Target, an acyl carrier protein from Alphaproteobacteria: MSADNVFQRLSQVISRELGCDISDIHRDTSADDIDGWDSLAHARLILKIEEVFDLRLPGDKLFELDNVGDLVVLVSDAQG

Starting binder, a nanobody: EVQLQASGGGFVQPGGSLRLSCAASGYTLDPALIGWFRQAPGKEREFVSAIILYLGTRTYYADSVKGRFTISRDNSKNTVYLQMNSLRAEDTATYYCAPGVRRGGGLYPSDYDYWGQGTQVTVSS

The site spans the target's helical stretch from Ser39 to Glu50 and the loop regions around it, including Trp37 and Arg56 to Asn67. Nanobody residues are numbered sequentially, not by an antibody scheme. Every structure here, and every judgment that binding rises, falls or holds, comes from computation rather than measurement. Each variant is made from and compared with the reference, the best design so far.

Mutating alanine 50 to leucine, where the CDR2 alanine rests against target Phe63, would impair recognition of the target. True?

True, recognition is predicted to be severely impaired. The variant cannot be placed reliably on the target, perhaps because leucine crowds the space that Phe63 occupies.

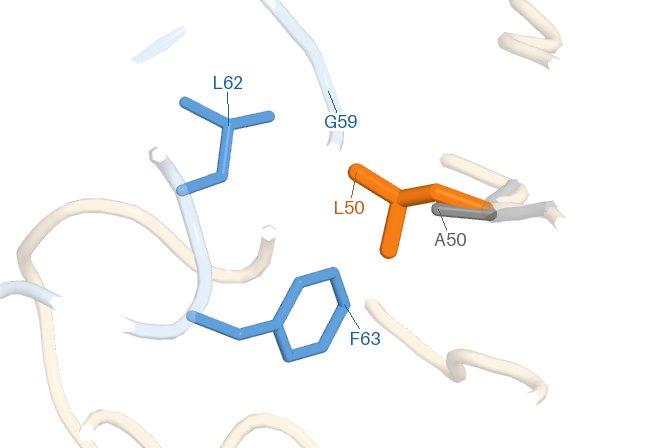
Alanine 50 to leucine, overlaid on the starting pose near Gly59, Leu62 and Phe63, with the old side chain gray, the new one orange and target residues blue. Dashes in these pictures mark polar contacts in a single prediction; the text goes by what most predictions agree on, which may be fewer bonds.

Binder Tyr54 contacts target Leu40, Arg44 and Leu47. Binder Arg58 lies against target Leu47 and Arg56 and forms a salt bridge with Glu50, while binder Pro99 grazes target Phe63. How do tyrosine 54 to histidine, arginine 58 to tyrosine and proline 99 to aspartate together affect predicted binding?

The variant probably underperforms the reference by far, and its binding position is uncertain. Removing the salt bridge or adding a charge near Phe63 could be costly, but the mutations cannot be separated.

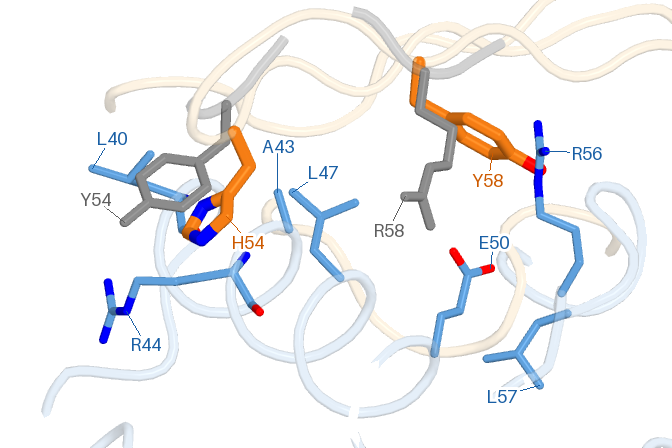
Arginine 58 to tyrosine and tyrosine 54 to histidine, overlaid on the starting pose near target Leu40, Arg44, Leu47, Glu50 and Arg56.

In CDR3, Leu107 only brushes target His42 and Phe63. Is leucine 107 to phenylalanine worth synthesizing if my goal is tighter predicted binding?

No, it is predicted to bind much worse. No dependable complex emerges, which suggests that even a lightly touching position can lack room for a rigid ring.

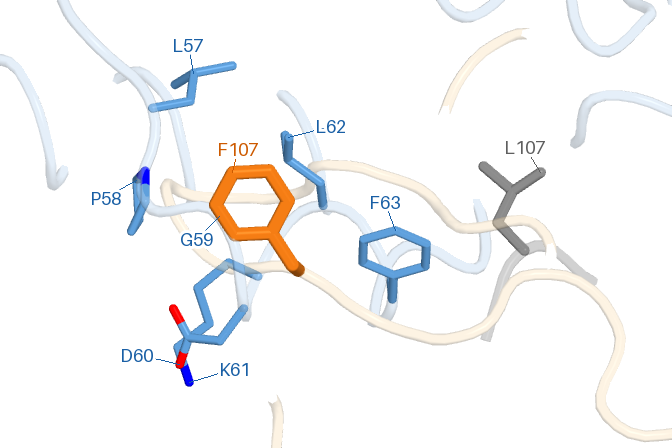
Leucine 107 to phenylalanine, overlaid on the starting pose near target Leu57 through Phe63.

Binder Leu33 contacts target Phe63 and binder Val101 contacts target His42. Binder Ile34 skims Phe63, and Leu107 skims both. Is modelled binding diminished by leucine 33 to proline, isoleucine 34 to aspartate, valine 101 to proline and leucine 107 to alanine?

Yes, predicted binding is greatly diminished, with no settled orientation. The prolines may distort the loops, and the other mutations remove hydrophobic surface; any of them could be responsible.

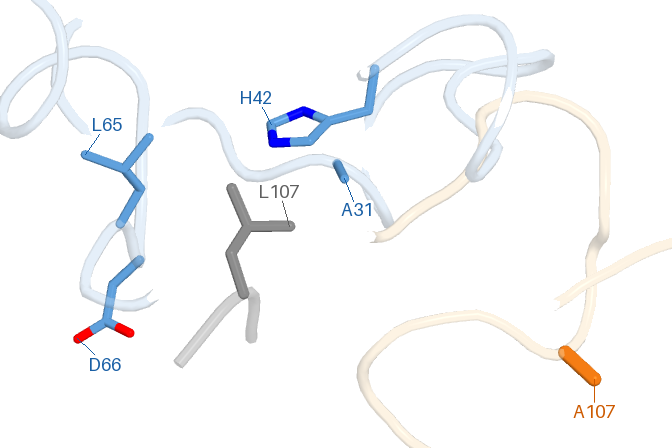
Leucine 107 to alanine, overlaid on the starting pose near target Ala31, His42, Leu65 and Asp66.

Binder Ile52 sits against target Ile46 and Leu47, binder Tyr54 against Leu40, Arg44 and Leu47, and binder Leu107 lightly against His42 and Phe63. Is a variant with isoleucine 52 to serine, tyrosine 54 to valine and leucine 107 to valine likely to gain or lose predicted affinity?

It is likely to lose a great deal, and its placement is unreliable. Shrinking all these side chains at once may leave the hydrophobic face of the target helix poorly covered.

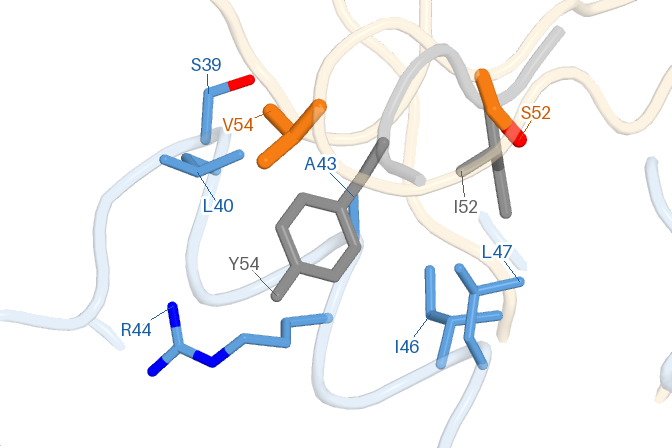
Tyrosine 54 to valine and isoleucine 52 to serine, overlaid on the starting pose near target Leu40, Arg44, Ile46 and Leu47.

Binder Leu55 has no lasting contact. In CDR3, Gly100 grazes target Phe63, Arg102 grazes target Asp32, and the Gly105 backbone hydrogen-bonds to Asp32. I need a binder at least as good as the reference. Do leucine 55 to glycine, glycine 100 to leucine, arginine 102 to valine and glycine 105 to alanine clear that bar?

Yes, the variant is predicted to surpass it by far and becomes the reference. Gly55 stays off the target, but Leu100 now meets target Phe63 and hydrogen-bonds through the backbone to Ser39. Val102 nestles among target Ala31, Trp37, Asp38 and His42. Ala105 contacts target Trp37, Leu65, Asn67 and Leu71 and pairs backbones with Leu65. Binder Leu33 moves from Phe63 to Ser39 and Ala43, and Ala50 also leaves Phe63. Nonpolar side chains seem to seat CDR3 on a largely hydrophobic patch, though no single mutation can take the credit.

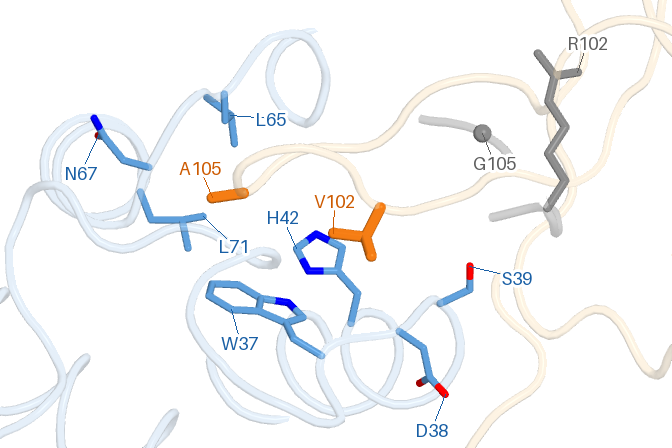
Glycine 105 to alanine and arginine 102 to valine, with the starting binder overlaid on the variant's pose near target Trp37, Asp38, His42, Leu65 and Leu71.

Arginine 58 to threonine and leucine 100 to arginine replace the binder's salt bridge partner for target Glu50 and its leucine beside target Ser39 and Phe63. This would impair recognition. True?

True, recognition is expected to be impaired. Thr58 keeps only target Leu47. Arg100 retains Phe63 and hydrogen-bonds to the target Leu65 backbone, but loses the bond to Ser39. The whole binder shifts, and its Phe47 leaves Phe63. The new hydrogen bond apparently cannot make up for these losses.

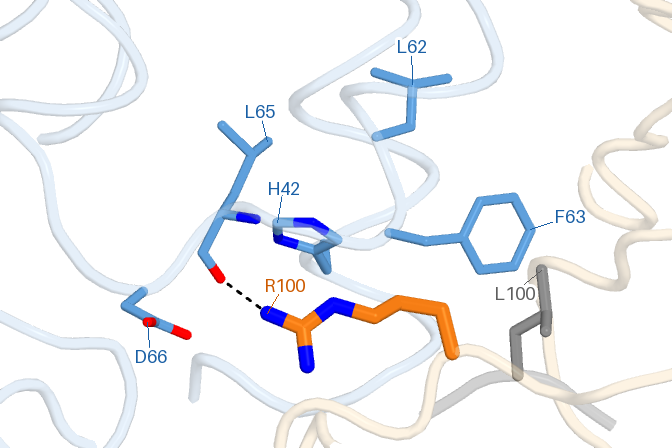
Leucine 100 to arginine, near target His42, Phe63 and Leu65.

Binder Ala105 touches target Trp37, Leu65, Asn67 and Leu71, with a backbone hydrogen bond to Leu65. How does alanine 105 to proline compare with the reference?

It probably underperforms. Proline keeps most of the packing, adds target Asp66 and gains a backbone hydrogen bond to His42, but the pairing with Leu65 disappears, as does that of binder Gly104 with target Ala31. Proline has no amide hydrogen and restricts the backbone, which likely explains the loss.

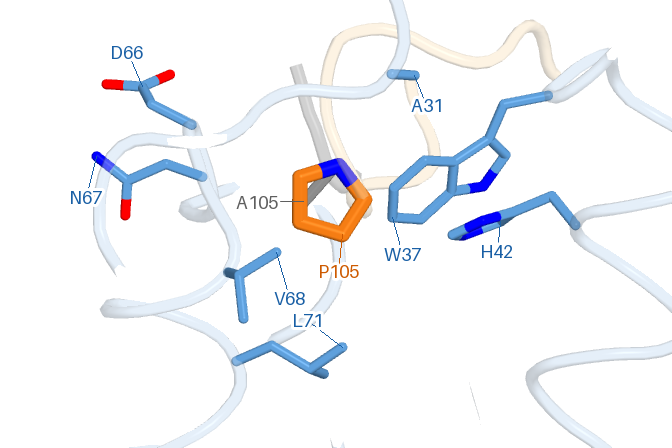
Alanine 105 to proline, near target Ala31, Trp37, His42, Asn67 and Leu71.

Binder Gly55 makes no regular contact, Leu100 engages target Ser39 and Phe63, and Gly106 pairs backbones with target Leu65. Is a variant with glycine 55 to tyrosine, leucine 100 to phenylalanine and glycine 106 to alanine worth synthesizing for tighter predicted binding?

No, it is expected to bind far worse. Tyr55 reaches target Leu47, and Ala106 keeps its backbone bond while adding contact with Phe63 and Leu65. However, Phe100 only skims Ser39 and Phe63, and binder Ile52 loses target Ile46. The added bulk may spoil a close fit.

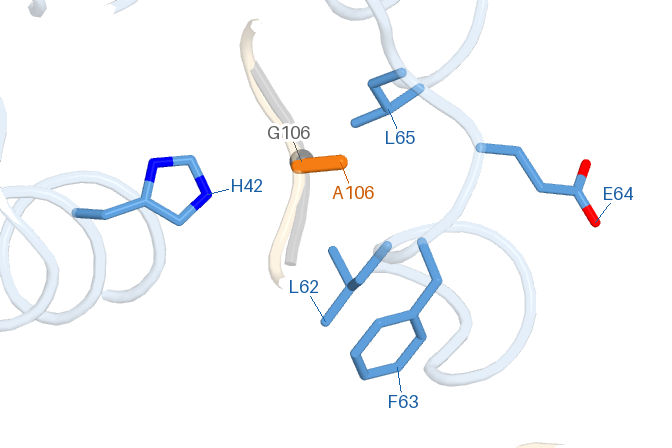
Glycine 106 to alanine, near target His42, Phe63 and Leu65.

In the current reference, binder Tyr54 lies against target Leu40 and Arg44. Is computed binding diminished by tyrosine 54 to valine alone?

No, it is predicted to be enhanced, and this variant becomes the reference. Val54 touches only Leu40, while binder Leu107 gains target Ile46. Removing the ring may let the binder settle better against the helix. The same mutation appeared earlier in a much weaker variant, so its companions or the different background probably mattered there.

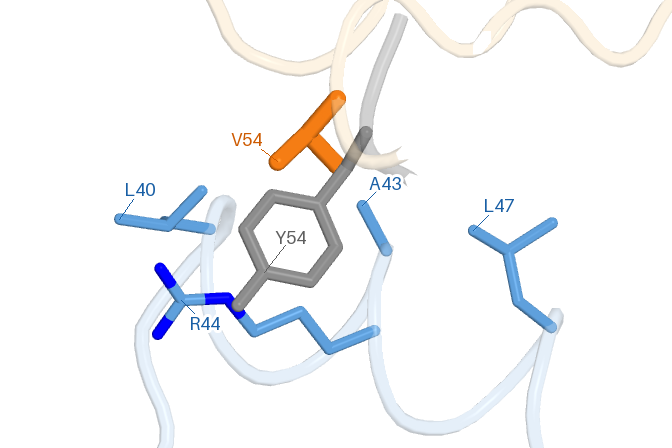
Tyrosine 54 to valine, near target Leu40, Ala43, Arg44 and Leu47.

Binder Val54 contacts target Leu40, and binder Val102 contacts target Ala31, Trp37, Asp38 and His42. Is a variant with valine 54 to leucine and valine 102 to threonine likely to gain or lose predicted affinity?

It is likely to lose much of it. Leu54 extends to target Ala43, Arg44 and Leu47, but Thr102 retains only His42, and binder Ala32 loses Leu40. Threonine is shaped like valine, so its hydroxyl may be what suits the Trp37 patch poorly, although this pair does not isolate it.

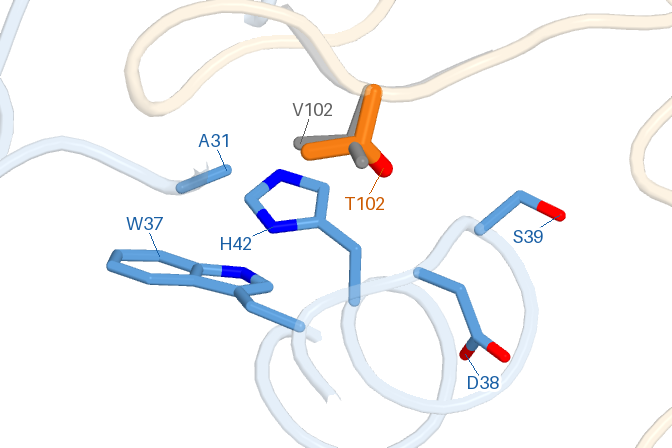
Valine 102 to threonine, near target Ala31, Trp37, Asp38 and His42.

Neither binder Asp30 nor binder Thr57 keeps contact with the target. If I need at least the reference's predicted binding, do aspartate 30 to serine and threonine 57 to aspartate clear the bar?

Yes, the variant is predicted to surpass it and is the new reference. Neither new residue engages the target, and binder Ala105 loses its packing against target Leu65 while keeping the backbone bond. The contacts do not explain this gain.

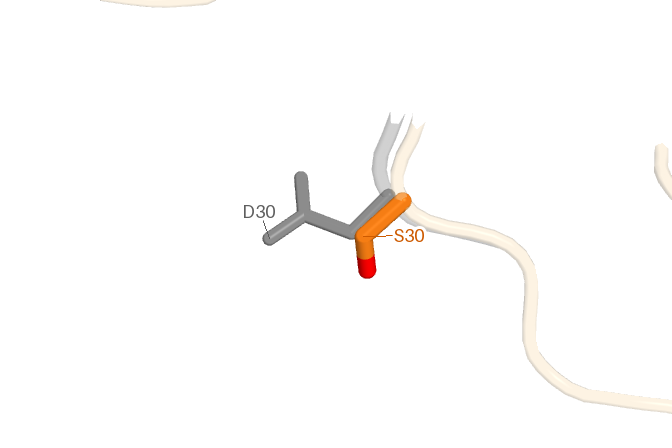
Aspartate 30 to serine, with no target residue close enough to be drawn.

Valine 54 to methionine, where the valine touches only target Leu40, would impair recognition. True?

Not true; predicted recognition stays about steady, and valine is kept. Met54 also reaches target Ala43, Arg44 and Leu47, so wider contact here brings no evident benefit. Leu54 reached the same residues, which casts further suspicion on Thr102 in that earlier pair.

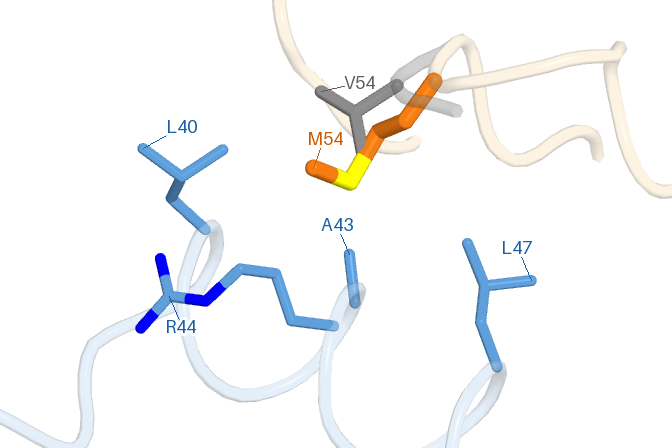
Valine 54 to methionine, near target Leu40, Ala43, Arg44 and Leu47.

Binder Ala32 touches target Leu40, and binder Tyr108 touches target Glu64. Binder Ala105 meets target Trp37 and Asn67 and pairs backbones with Leu65. How do alanine 32 to proline, alanine 105 to leucine and tyrosine 108 to arginine affect modelled binding?

The variant probably falls far below the reference. Pro32 adds target Ser39, and Arg108 trades Glu64 for a hydrogen bond to the Phe63 backbone. Leu105 spreads to target Ser30, Ala31, Val68 and Leu71 and gains backbone bonds. These richer contacts do not account for the decline; crowding at 105 or the new charge at 108 could be involved.

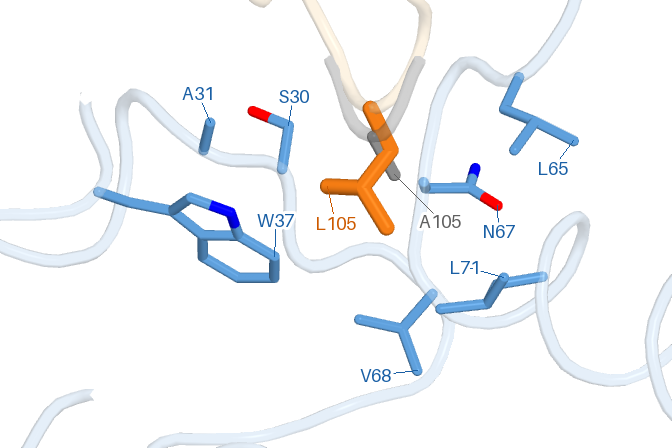
Alanine 105 to leucine, near target Ala31, Trp37, Leu65, Val68 and Leu71.

Binder Leu33 contacts target Ser39 and Ala43, Leu100 contacts target Phe63, and Ala105 contacts target Trp37, Asn67 and the Leu65 backbone. Is a variant with leucine 33 to isoleucine, leucine 100 to alanine and alanine 105 to glycine worth synthesizing for tighter predicted binding?

No, it is predicted to bind far worse. Ile33 keeps only Ala43, and Ala100 hardly reaches Phe63. Gly105 pairs backbones with target Leu65 and Asp66 but has no side chain to pack. Backbone bonds seem unable to replace the lost nonpolar contact in CDR3.

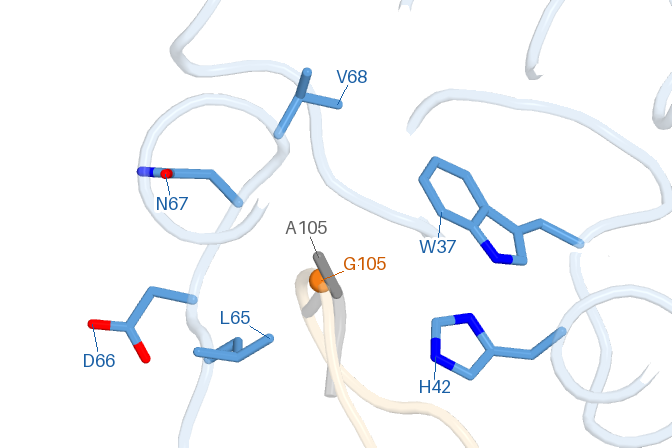
Alanine 105 to glycine, near target Trp37, Leu65, Asp66 and Asn67.

Binder Ala32 rests on target Leu40, Leu33 rests on target Ser39 and Ala43, and Ser110 has no stable contact. Is computed binding diminished by alanine 32 to proline, leucine 33 to isoleucine and serine 110 to alanine?

No, it is predicted to be enhanced, and the variant becomes the reference. Pro32 covers Ser39 and Leu40, Ile33 holds Ala43, and Ala110 stays off the target, while binder Tyr108 lets go of target Glu64. Proline may steady CDR1 against the helix, though the credit cannot be divided. Pro32 and Ile33 each appeared in a much weaker variant, so those losses probably came from the accompanying CDR3 mutations.

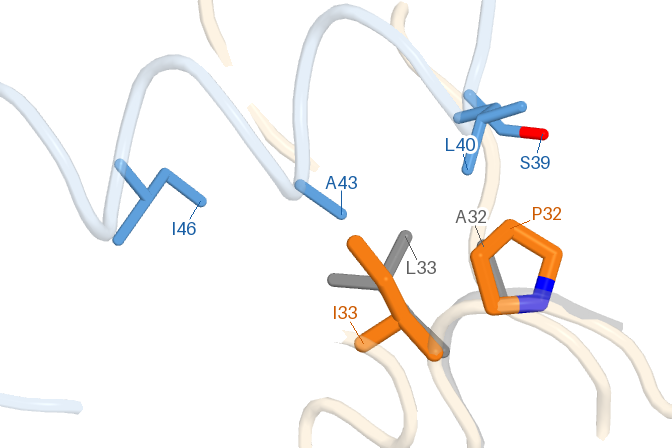
Alanine 32 to proline and leucine 33 to isoleucine, near target Ser39, Leu40, Ala43 and Ile46.

This last variant is the best overall, with a confidently modelled interface and predicted binding far better than at the start. Its sequence is: EVQLQASGGGFVQPGGSLRLSCAASGYTLSPPIIGWFRQAPGKEREFVSAIILVGGDRTYYADSVKGRFTISRDNSKNTVYLQMNSLRAEDTATYYCAPLVVRGAGLYPADYDYWGQGTQVTVSS

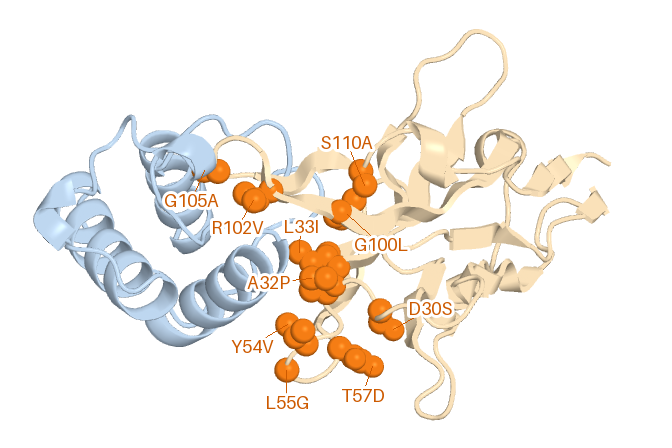
The final complex, with the target pale blue, the binder pale orange and the side chains that differ from the start as orange spheres.

For this target, the predictions favor a close hydrophobic fit supported by backbone hydrogen bonds. Binder Phe37, Phe47, Leu100 and Leu107 surround target Phe63. Compact, nonpolar Val102 and Ala105 sit against target Trp37, while binder Gly104 through Leu107 bond to the backbone of target Ala31, Leu65 and Leu62. Binder Pro32, Ile33, Ile52 and Val54 cover the helix from target Ser39 to Leu47, with methionine serving about as well at 54. Binder Arg58 and Tyr60 supply a salt bridge and a hydrogen bond to target Glu50.

The predictions argue against proline at binder position 105 and, at least in the starting design, leucine at 50 or phenylalanine at 107. More tentatively, since these mutations came in groups, they disfavor replacing Arg58 or Leu100, putting a polar residue at 102, and making 105 larger or smaller than alanine.